The target is CdiI from Gammaproteobacteria: MKELFEVIFEGVNTSRLFFLLKEIESKSDRIFDFNFSEDFFSSNVNVFSELLIDSFLGFNGDLYFGVSMEGFSVKDGLKLPVVLLRVLKYEGGVDVGLCFYMNDFNSAGKVMLEFQKYMNGISADFGFENFYGGLEPASDQETRFFTNNRLGPLL

The starting nanobody, numbered sequentially along its chain: EVQLVESGGGLVQPGGSLRLSCAASGFIFFSYDWSWVRQAPGKGLEWVATIGVLPGVIDYVDSVKGRFTISRDNAKKSLYLQMNSLRAEDTAVYYCAKPRGGYYYFDYRGQGTLVTVSS

The predicted pose of the binder on its target:
Amino acid sequence: MKELFEVIFEGVNTSRLFFLLKEIESKSDRIFDFNFSEDFFSSNVNVFSELLIDSFLGFNGDLYFGVSMEGFSVKDGLKLPVVLLRVLKYEGGVDVGLCFYMNDFNSAGKVMLEFQKYMNGISADFGFENFYGGLEPASDQETRFFTNNRLGPLL
Amino acid sequence: EVQLVESGGGLVQPGGSLRLSCAASGFIFFSYDWSWVRQAPGKGLEWVATIGVLPGVIDYVDSVKGRFTISRDNAKKSLYLQMNSLRAEDTAVYYCAKPRGGYYYFDYRGQGTLVTVSS
Repeated sequence: MKELFEVIFEGVNTSRLFFLLKEIESKSDRIFDFNFSEDFFSSNVNVFSELLIDSFLGFNGDLYFGVSMEGFSVKDGLKLPVVLLRVLKYEGGVDVGLCFYMNDFNSAGKVMLEFQKYMNGISADFGFENFYGGLEPASDQETRFFTNNRLGPLL
Repeated sequence: EVQLVESGGGLVQPGGSLRLSCAASGFIFFSYDWSWVRQAPGKGLEWVATIGVLPGVIDYVDSVKGRFTISRDNAKKSLYLQMNSLRAEDTAVYYCAKPRGGYYYFDYRGQGTLVTVSS
């Protein structure tokens, strides 16, 4: 039985959102299956562009989009076949999430430790308030693997 | 706020077919797994099927495999259950639900739609 896990960049600085998404995109072989909550952009999406992100940020109101990422490298030698990237804009800010399936908690824990290292390593460059990972929804602290540099209950 | 409204239930003869729909209102429909669960008269909830956020992630309880097909339309924020070769034991109130991390806990559930399979 597969479980759905996610990692979240919470409170992303909007002036750095495009660069954060290009950094995340660079860890995958390609992106596909663009989905969005409102019709704010009319082109096919197979790379992130400034125009897409400007259109997203310029839309008045709550908004989200998602895209599938093929061959996501958490680190050299650790590759997830498919990851769903989600970008949520709301009154309080912008969050970026990555969702993926794992067959067991031990394998998920190893992947989560590598995500924690990655997210911590880029935190100074991209300006987000918090980062965390856990069972979907990762906002539930009782099923987290990590919050920022602290390990959660599942590790 | 997520709201879930099921429809498409009714009375059908054994061997018949029905298609259930679930209209979700909320802005993150495409970001979640979605499930169908059912409750037969006088029984507890039984998980029926789940469709995942990623393509090809679909699972069914053994008793409905080959007869039921779960699907989703992210643009319409809708979940579907095509039920073929219906049997009397499929009689239940059917609910769409948002699962939590696995198939056995649900954050949200609608009011349900009644399916009766009877001669």

All structures and binding outcomes here are predicted by computer, not measured.

## Design 1: Two aromatic rings

What comes of changing the binder's phenylalanine 27 to asparagine and tyrosine 104 to phenylalanine? Phe27 makes a backbone hydrogen bond to target Tyr64, while Tyr104 has no steady contact.

Prediction: The pair is predicted to be harmless. Asn27 rests against target Tyr64, suggesting that neither the old ring nor its backbone bond is essential. Only improvements carry forward, so the starting nanobody remains the parent.

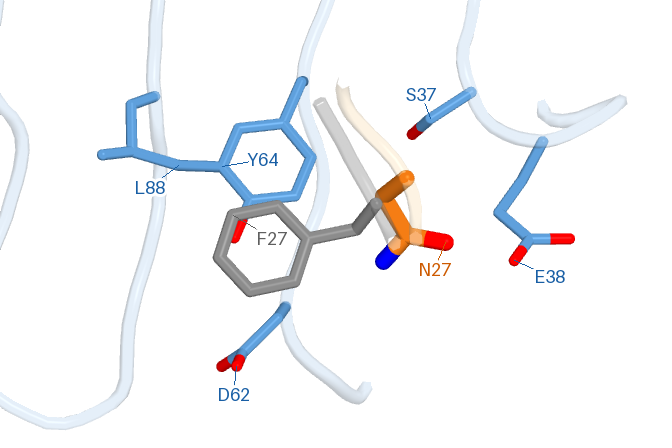
Phenylalanine 27 (gray) to asparagine (orange), with target Tyr64 and Leu88 (blue). Only one of the repeated predictions is pictured each time, with dashes for its possible hydrogen bonds; the description keeps to bonds found in a majority of the models.

## Design 2: Polar groups in CDR1

What about phenylalanine 27 to tyrosine with phenylalanine 30 to aspartate? Phe27 bonds to target Tyr64, and Phe30 lies against target Asn35, Tyr64, Phe65 and Gly66.

Prediction: This design is predicted to bind worse and cannot be placed reliably. Aspartate may suit Phe30's largely nonpolar patch poorly.

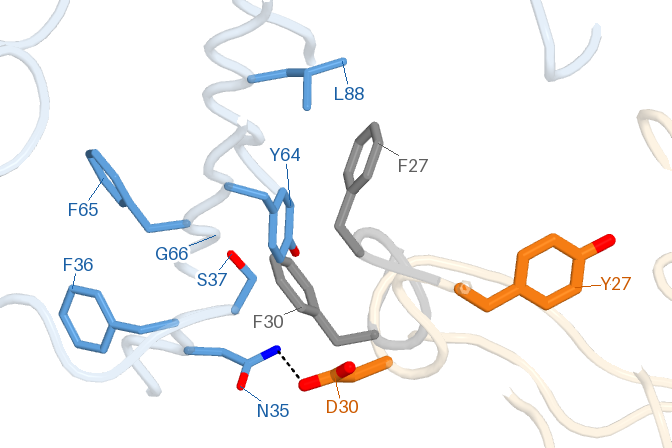
Phenylalanine 27 to tyrosine and phenylalanine 30 to aspartate, with target Asn35 and Tyr64.

## Design 3: A hydroxyl and a glycine

How do phenylalanine 30 to tyrosine and proline 99 to glycine fare? Phe30 covers the patch around target Tyr64, and Pro99 in CDR3 grazes target Glu136.

Prediction: They come out behind. No dependable pose shows why, though the hydroxyl could be awkward to bury, or glycine could loosen the loop.

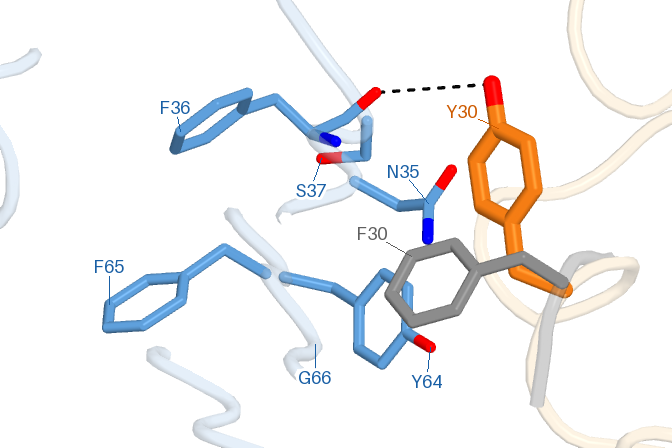
Phenylalanine 30 to tyrosine, with target Asn35, Tyr64 and Phe65.

## Design 4: Close relatives

Does changing isoleucine 28 to leucine and tyrosine 103 to phenylalanine matter? Ile28 contacts target Tyr64 and Leu88, and Tyr103 leans on target Met1.

Prediction: Binding is expected to stay about the same. Leu28 keeps both partners, as suits a similar hydrophobic side chain, while Phe103 only brushes target Glu3.

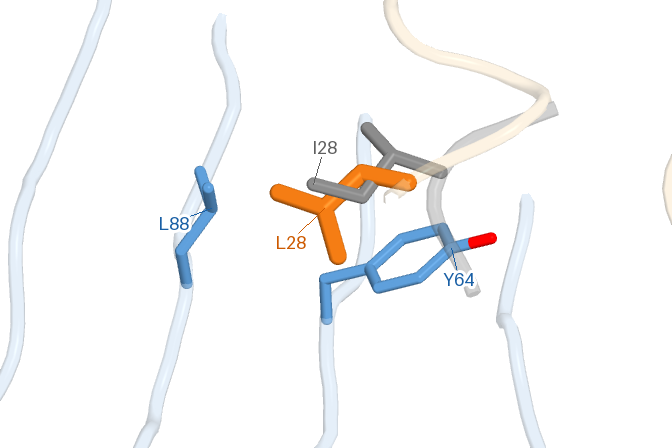
Isoleucine 28 to leucine, with target Tyr64 and Leu88.

## Design 5: A charge and a methyl

What follows from tyrosine 32 to arginine and glycine 101 to alanine? Tyr32 skims target Arg86 and Glu136, and Gly101 shares a backbone hydrogen bond with that glutamate.

Prediction: The design comes out about level. Arg32 forms a salt bridge with target Glu136 but sits near the target's positive Arg86. Ala101 meets target Leu135 and loses the backbone bond, so gains and losses may cancel.

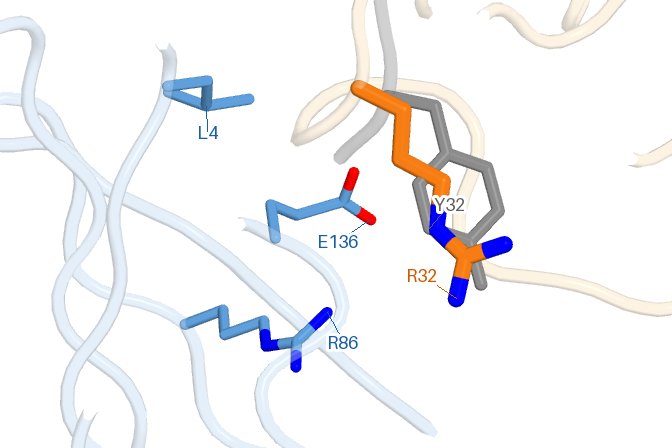
Tyrosine 32 to arginine, with target Arg86 and Glu136.

## Design 6: Two positive charges

What if tyrosine 32 to arginine comes with tyrosine 103 to lysine? Tyr32 lightly touches target Arg86 and Glu136, and Tyr103 rests on target Met1.

Prediction: This design is predicted to bind more tightly and becomes the parent. Arg32 bridges to target Glu6 and Glu136, while Lys103 makes little contact. Target Arg86, still near Arg32, now packs against binder Ile28 and Phe30 instead of Ser31. With binder Gly101 intact, the salt bridges may pay off, though Lys103 could also contribute.

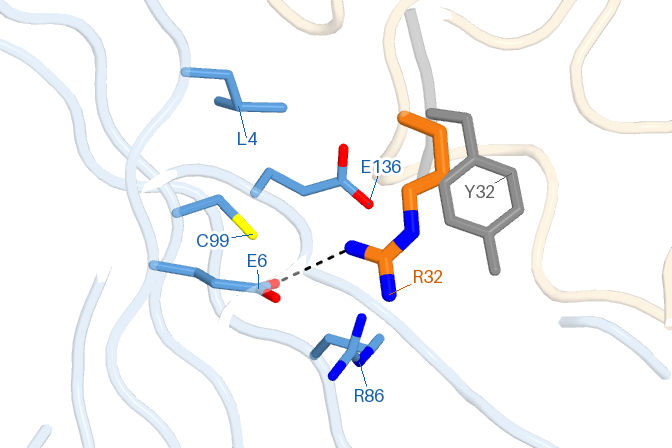
Tyrosine 32 to arginine, with target Glu6, Arg86 and Glu136.

## Design 7: Two alanines

What is the effect of serine 31 to alanine and arginine 32 to alanine? Ser31 hydrogen-bonds to target Arg86, and Arg32 pairs with target Glu6 and Glu136.

Prediction: A far weaker binder is expected, with no reliable pose. Alanine can make none of these side-chain bonds, a plausible cause.

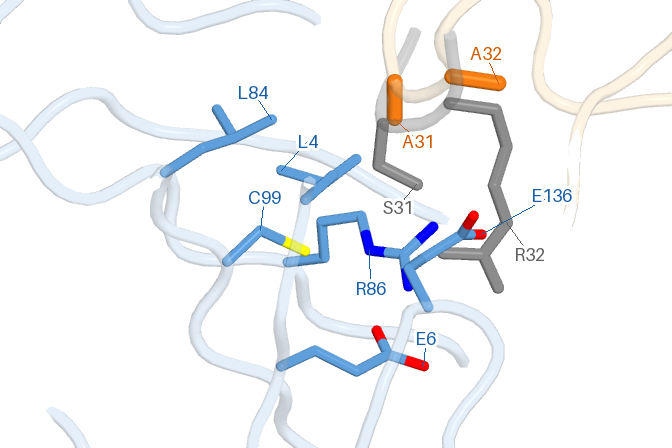
Serine 31 and arginine 32 to alanine, with target Glu6, Arg86 and Glu136.

## Design 8: Two phenylalanines

How about isoleucine 28 to phenylalanine and aspartate 107 to phenylalanine? Ile28 sits against target Tyr64, Arg86 and Leu88, while Asp107 lies near the target's similarly negative Asp140.

Prediction: The pair is predicted to be very harmful, and its placement is uncertain. Ring bulk may outweigh any relief from charge repulsion.

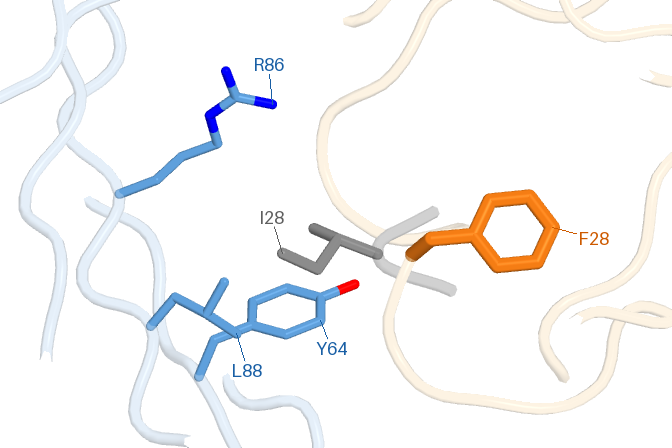
Isoleucine 28 to phenylalanine, with target Tyr64, Arg86 and Leu88.

## Design 9: CDR2 and CDR3 together

What do glycine 52 to phenylalanine and arginine 100 to lysine do? Gly52 just reaches target Met1 and Tyr101, and Arg100 forms a salt bridge with target Asp140.

Prediction: The design falls far behind, without a trustworthy pose. Lysine preserves the charge, so crowding at position 52 seems likelier, though neither replacement is tested alone.

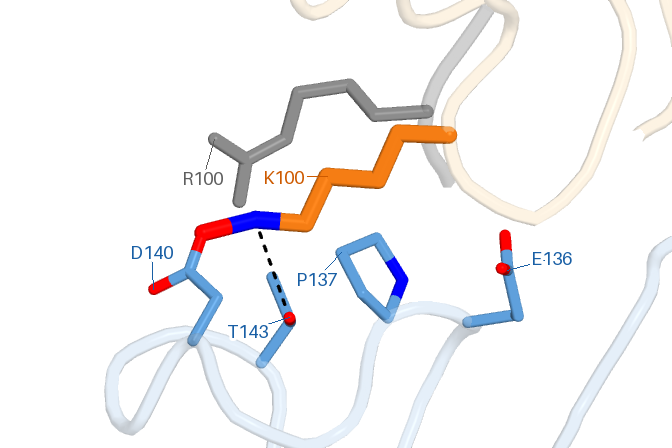
Arginine 100 to lysine, with target Pro137 and Asp140.

## Design 10: Exchanging arginines

Where do arginine 32 to lysine and arginine 100 to histidine lead? Arg32 pairs with target Glu6 and Glu136, and Arg100 with target Asp140.

Prediction: This design comes out ahead and is the new parent. Lys32 keeps the bridge to target Glu136. His100 trades its salt bridge for packing against target Pro137 and Thr143 and a hydrogen bond to target Glu142. Its compact polar ring may fit this surface well.

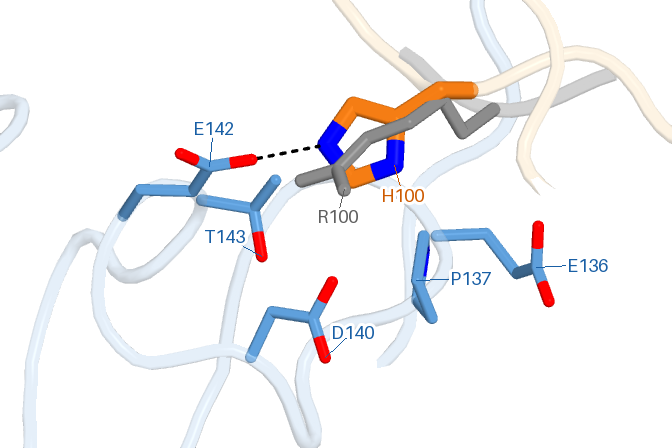
Arginine 100 to histidine, with target Pro137, Glu142 and Thr143.

## Design 11: Rings in CDR1

What happens with serine 31 to tyrosine and aspartate 33 to phenylalanine? Ser31 bonds to target Arg86. Asp33 touches target Leu4 and hydrogen-bonds to target Tyr101.

Prediction: The design is predicted to bind much more weakly and finds no convincing pose. The rings may be too large for these sites.

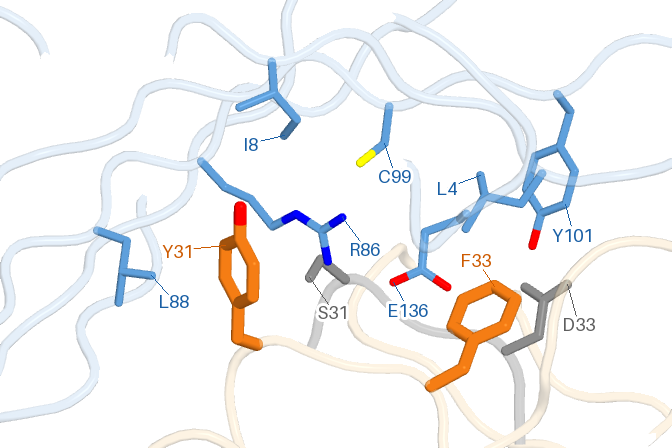
Serine 31 to tyrosine and aspartate 33 to phenylalanine, with target Arg86 and Tyr101.

## Design 12: Leucines in CDR1

And serine 31 to leucine with aspartate 33 to leucine? The same hydrogen bonds, to target Arg86 and Tyr101, are involved.

Prediction: Much worse binding is predicted here too, again with no clear placement. Both designs enlarge position 31 and remove Asp33's bonding group, and either could be responsible.

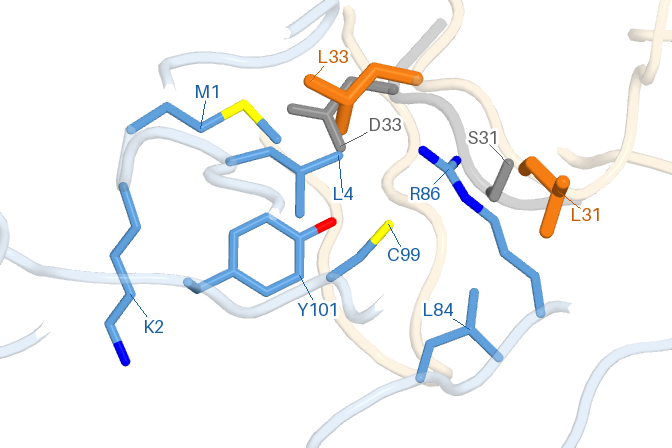
Serine 31 and aspartate 33 to leucine, with target Leu4, Arg86 and Tyr101.

## Design 13: Exchanging lysines

How does the binder respond to lysine 32 to serine and lysine 103 to tyrosine? In the parent, these lysines form salt bridges with target Glu136 and Glu142, respectively.

Prediction: It comes out far behind. Ser32 hardly reaches target Glu136, Tyr103 returns to target Met1, and binder Gly101 loses its backbone bond. Losing both charge pairs probably loosens the hold on this acidic stretch.

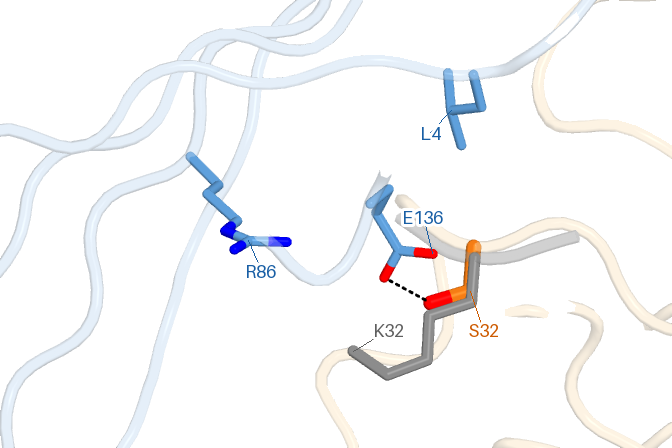
Lysine 32 to serine, with target Leu4, Arg86 and Glu136.

## Design 14: Small nonpolar changes

What about serine 31 to alanine and valine 53 to isoleucine? Ser31 bonds to target Arg86. Val53 contacts target Leu4 and Tyr101, with a backbone hydrogen bond to the latter.

Prediction: This is expected to be a stronger binder, and it becomes the parent. Ile53 keeps those contacts and adds target Leu84 and Cys99, while Ala31 lightly borders the same patch. Fuller hydrophobic packing may more than repay the lost serine bond.

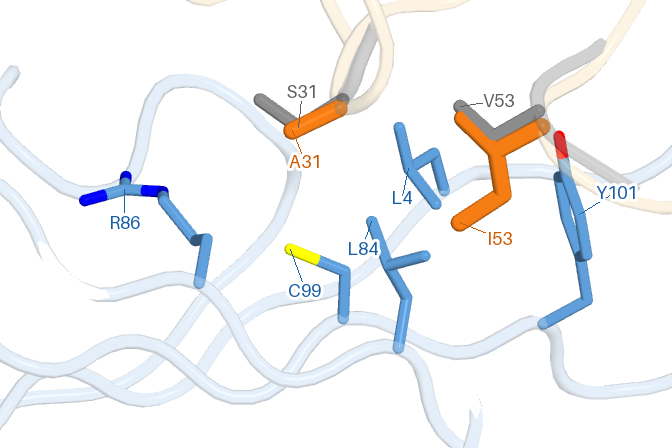
Valine 53 to isoleucine and serine 31 to alanine, with target Leu84, Cys99 and Tyr101.

## Design 15: Histidine and tryptophan

What results from lysine 32 to histidine and glycine 52 to tryptophan? Lys32 pairs with target Glu136, and Gly52 grazes target Tyr101.

Prediction: The replacements are predicted to be very harmful, leaving the pose unresolved. Mostly neutral histidine is a poor salt-bridge partner, and tryptophan may not fit.

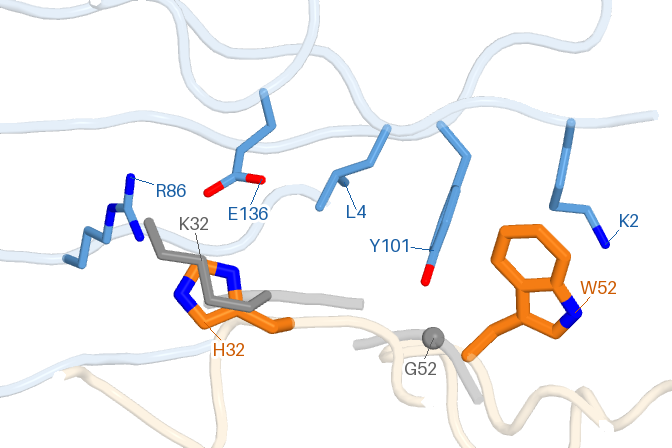
Lysine 32 to histidine and glycine 52 to tryptophan, with target Tyr101 and Glu136.

## Design 16: Revisiting starting residues

What if lysine 32 to tyrosine joins histidine 100 to arginine? Lys32 bridges to target Glu136, while His100 rests on target Pro137 and hydrogen-bonds to target Asp140 and Glu142.

Prediction: The design is predicted to bind far more weakly. Arg100 forms salt bridges with target Asp140 and Glu142, but Tyr32 merely lies against target Glu136. Charge at position 100 apparently cannot substitute for charge at 32.

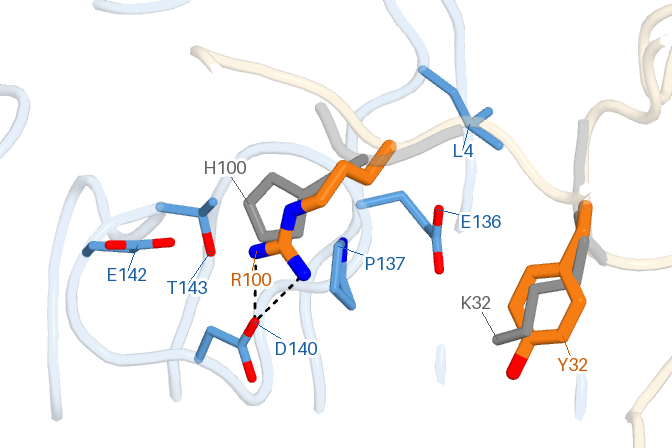
Histidine 100 to arginine and lysine 32 to tyrosine, with target Glu136, Asp140 and Glu142.

## Design 17: Around target Tyr101

How do aspartate 33 to tyrosine and isoleucine 53 to methionine fare? Both old residues touch target Leu4 and bond to target Tyr101, and Ile53 also reaches target Leu84 and Cys99.

Prediction: They come out far behind. With no firm pose, disruption of this closely packed patch is only a guess.

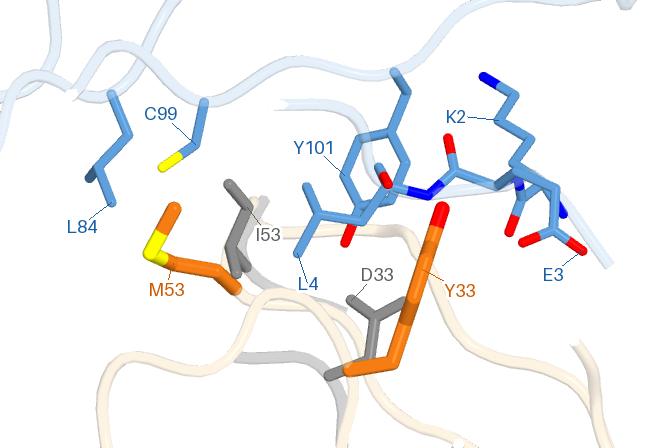
Aspartate 33 to tyrosine and isoleucine 53 to methionine, laid onto the parent's pose, with target Leu4 and Tyr101.

## What this target wants

The best overall is design 14: EVQLVESGGGLVQPGGSLRLSCAASGFIFFAKDWSWVRQAPGKGLEWVATIGILPGVIDYVDSVKGRFTISRDNAKKSLYLQMNSLRAEDTAVYYCAKPHGGKYYFDYRGQGTLVTVSS

It carries serine 31 to alanine, tyrosine 32 to lysine, valine 53 to isoleucine, arginine 100 to histidine and tyrosine 103 to lysine. It is predicted to bind far better than the start, with moderate confidence in the modelled interface.

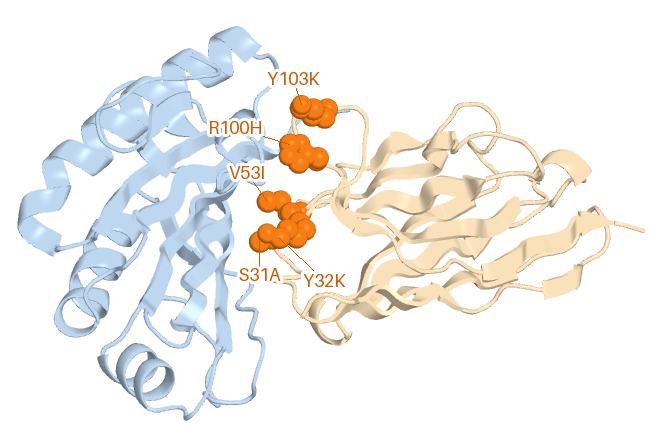
The final complex, with the target pale blue, the binder pale orange and side chains that differ from the start as orange spheres.

The predictions favor hydrophobic side chains on two patches. Binder Ile28 and Phe30 cover the area around target Tyr64, while binder Ile53, Leu54 and Val57 gather around target Tyr101, to which binder Asp33 adds a hydrogen bond.

Along the target's acidic stretch, they favor positive residues at binder positions 32 and 98 facing target Glu136, with binder Gly101 supplying a backbone bond. Histidine at 100 offers both packing and hydrogen bonds. Lysine at 103 may help, though it has no steady contact in the final model.

They disfavor designs that remove the positive charge at 32, replace Phe30 or Asp33, or put bulky residues at 31 or 52, as well as phenylalanines at 28 and 107 together. Every replacement comes paired with another, so these preferences for single positions remain inferences.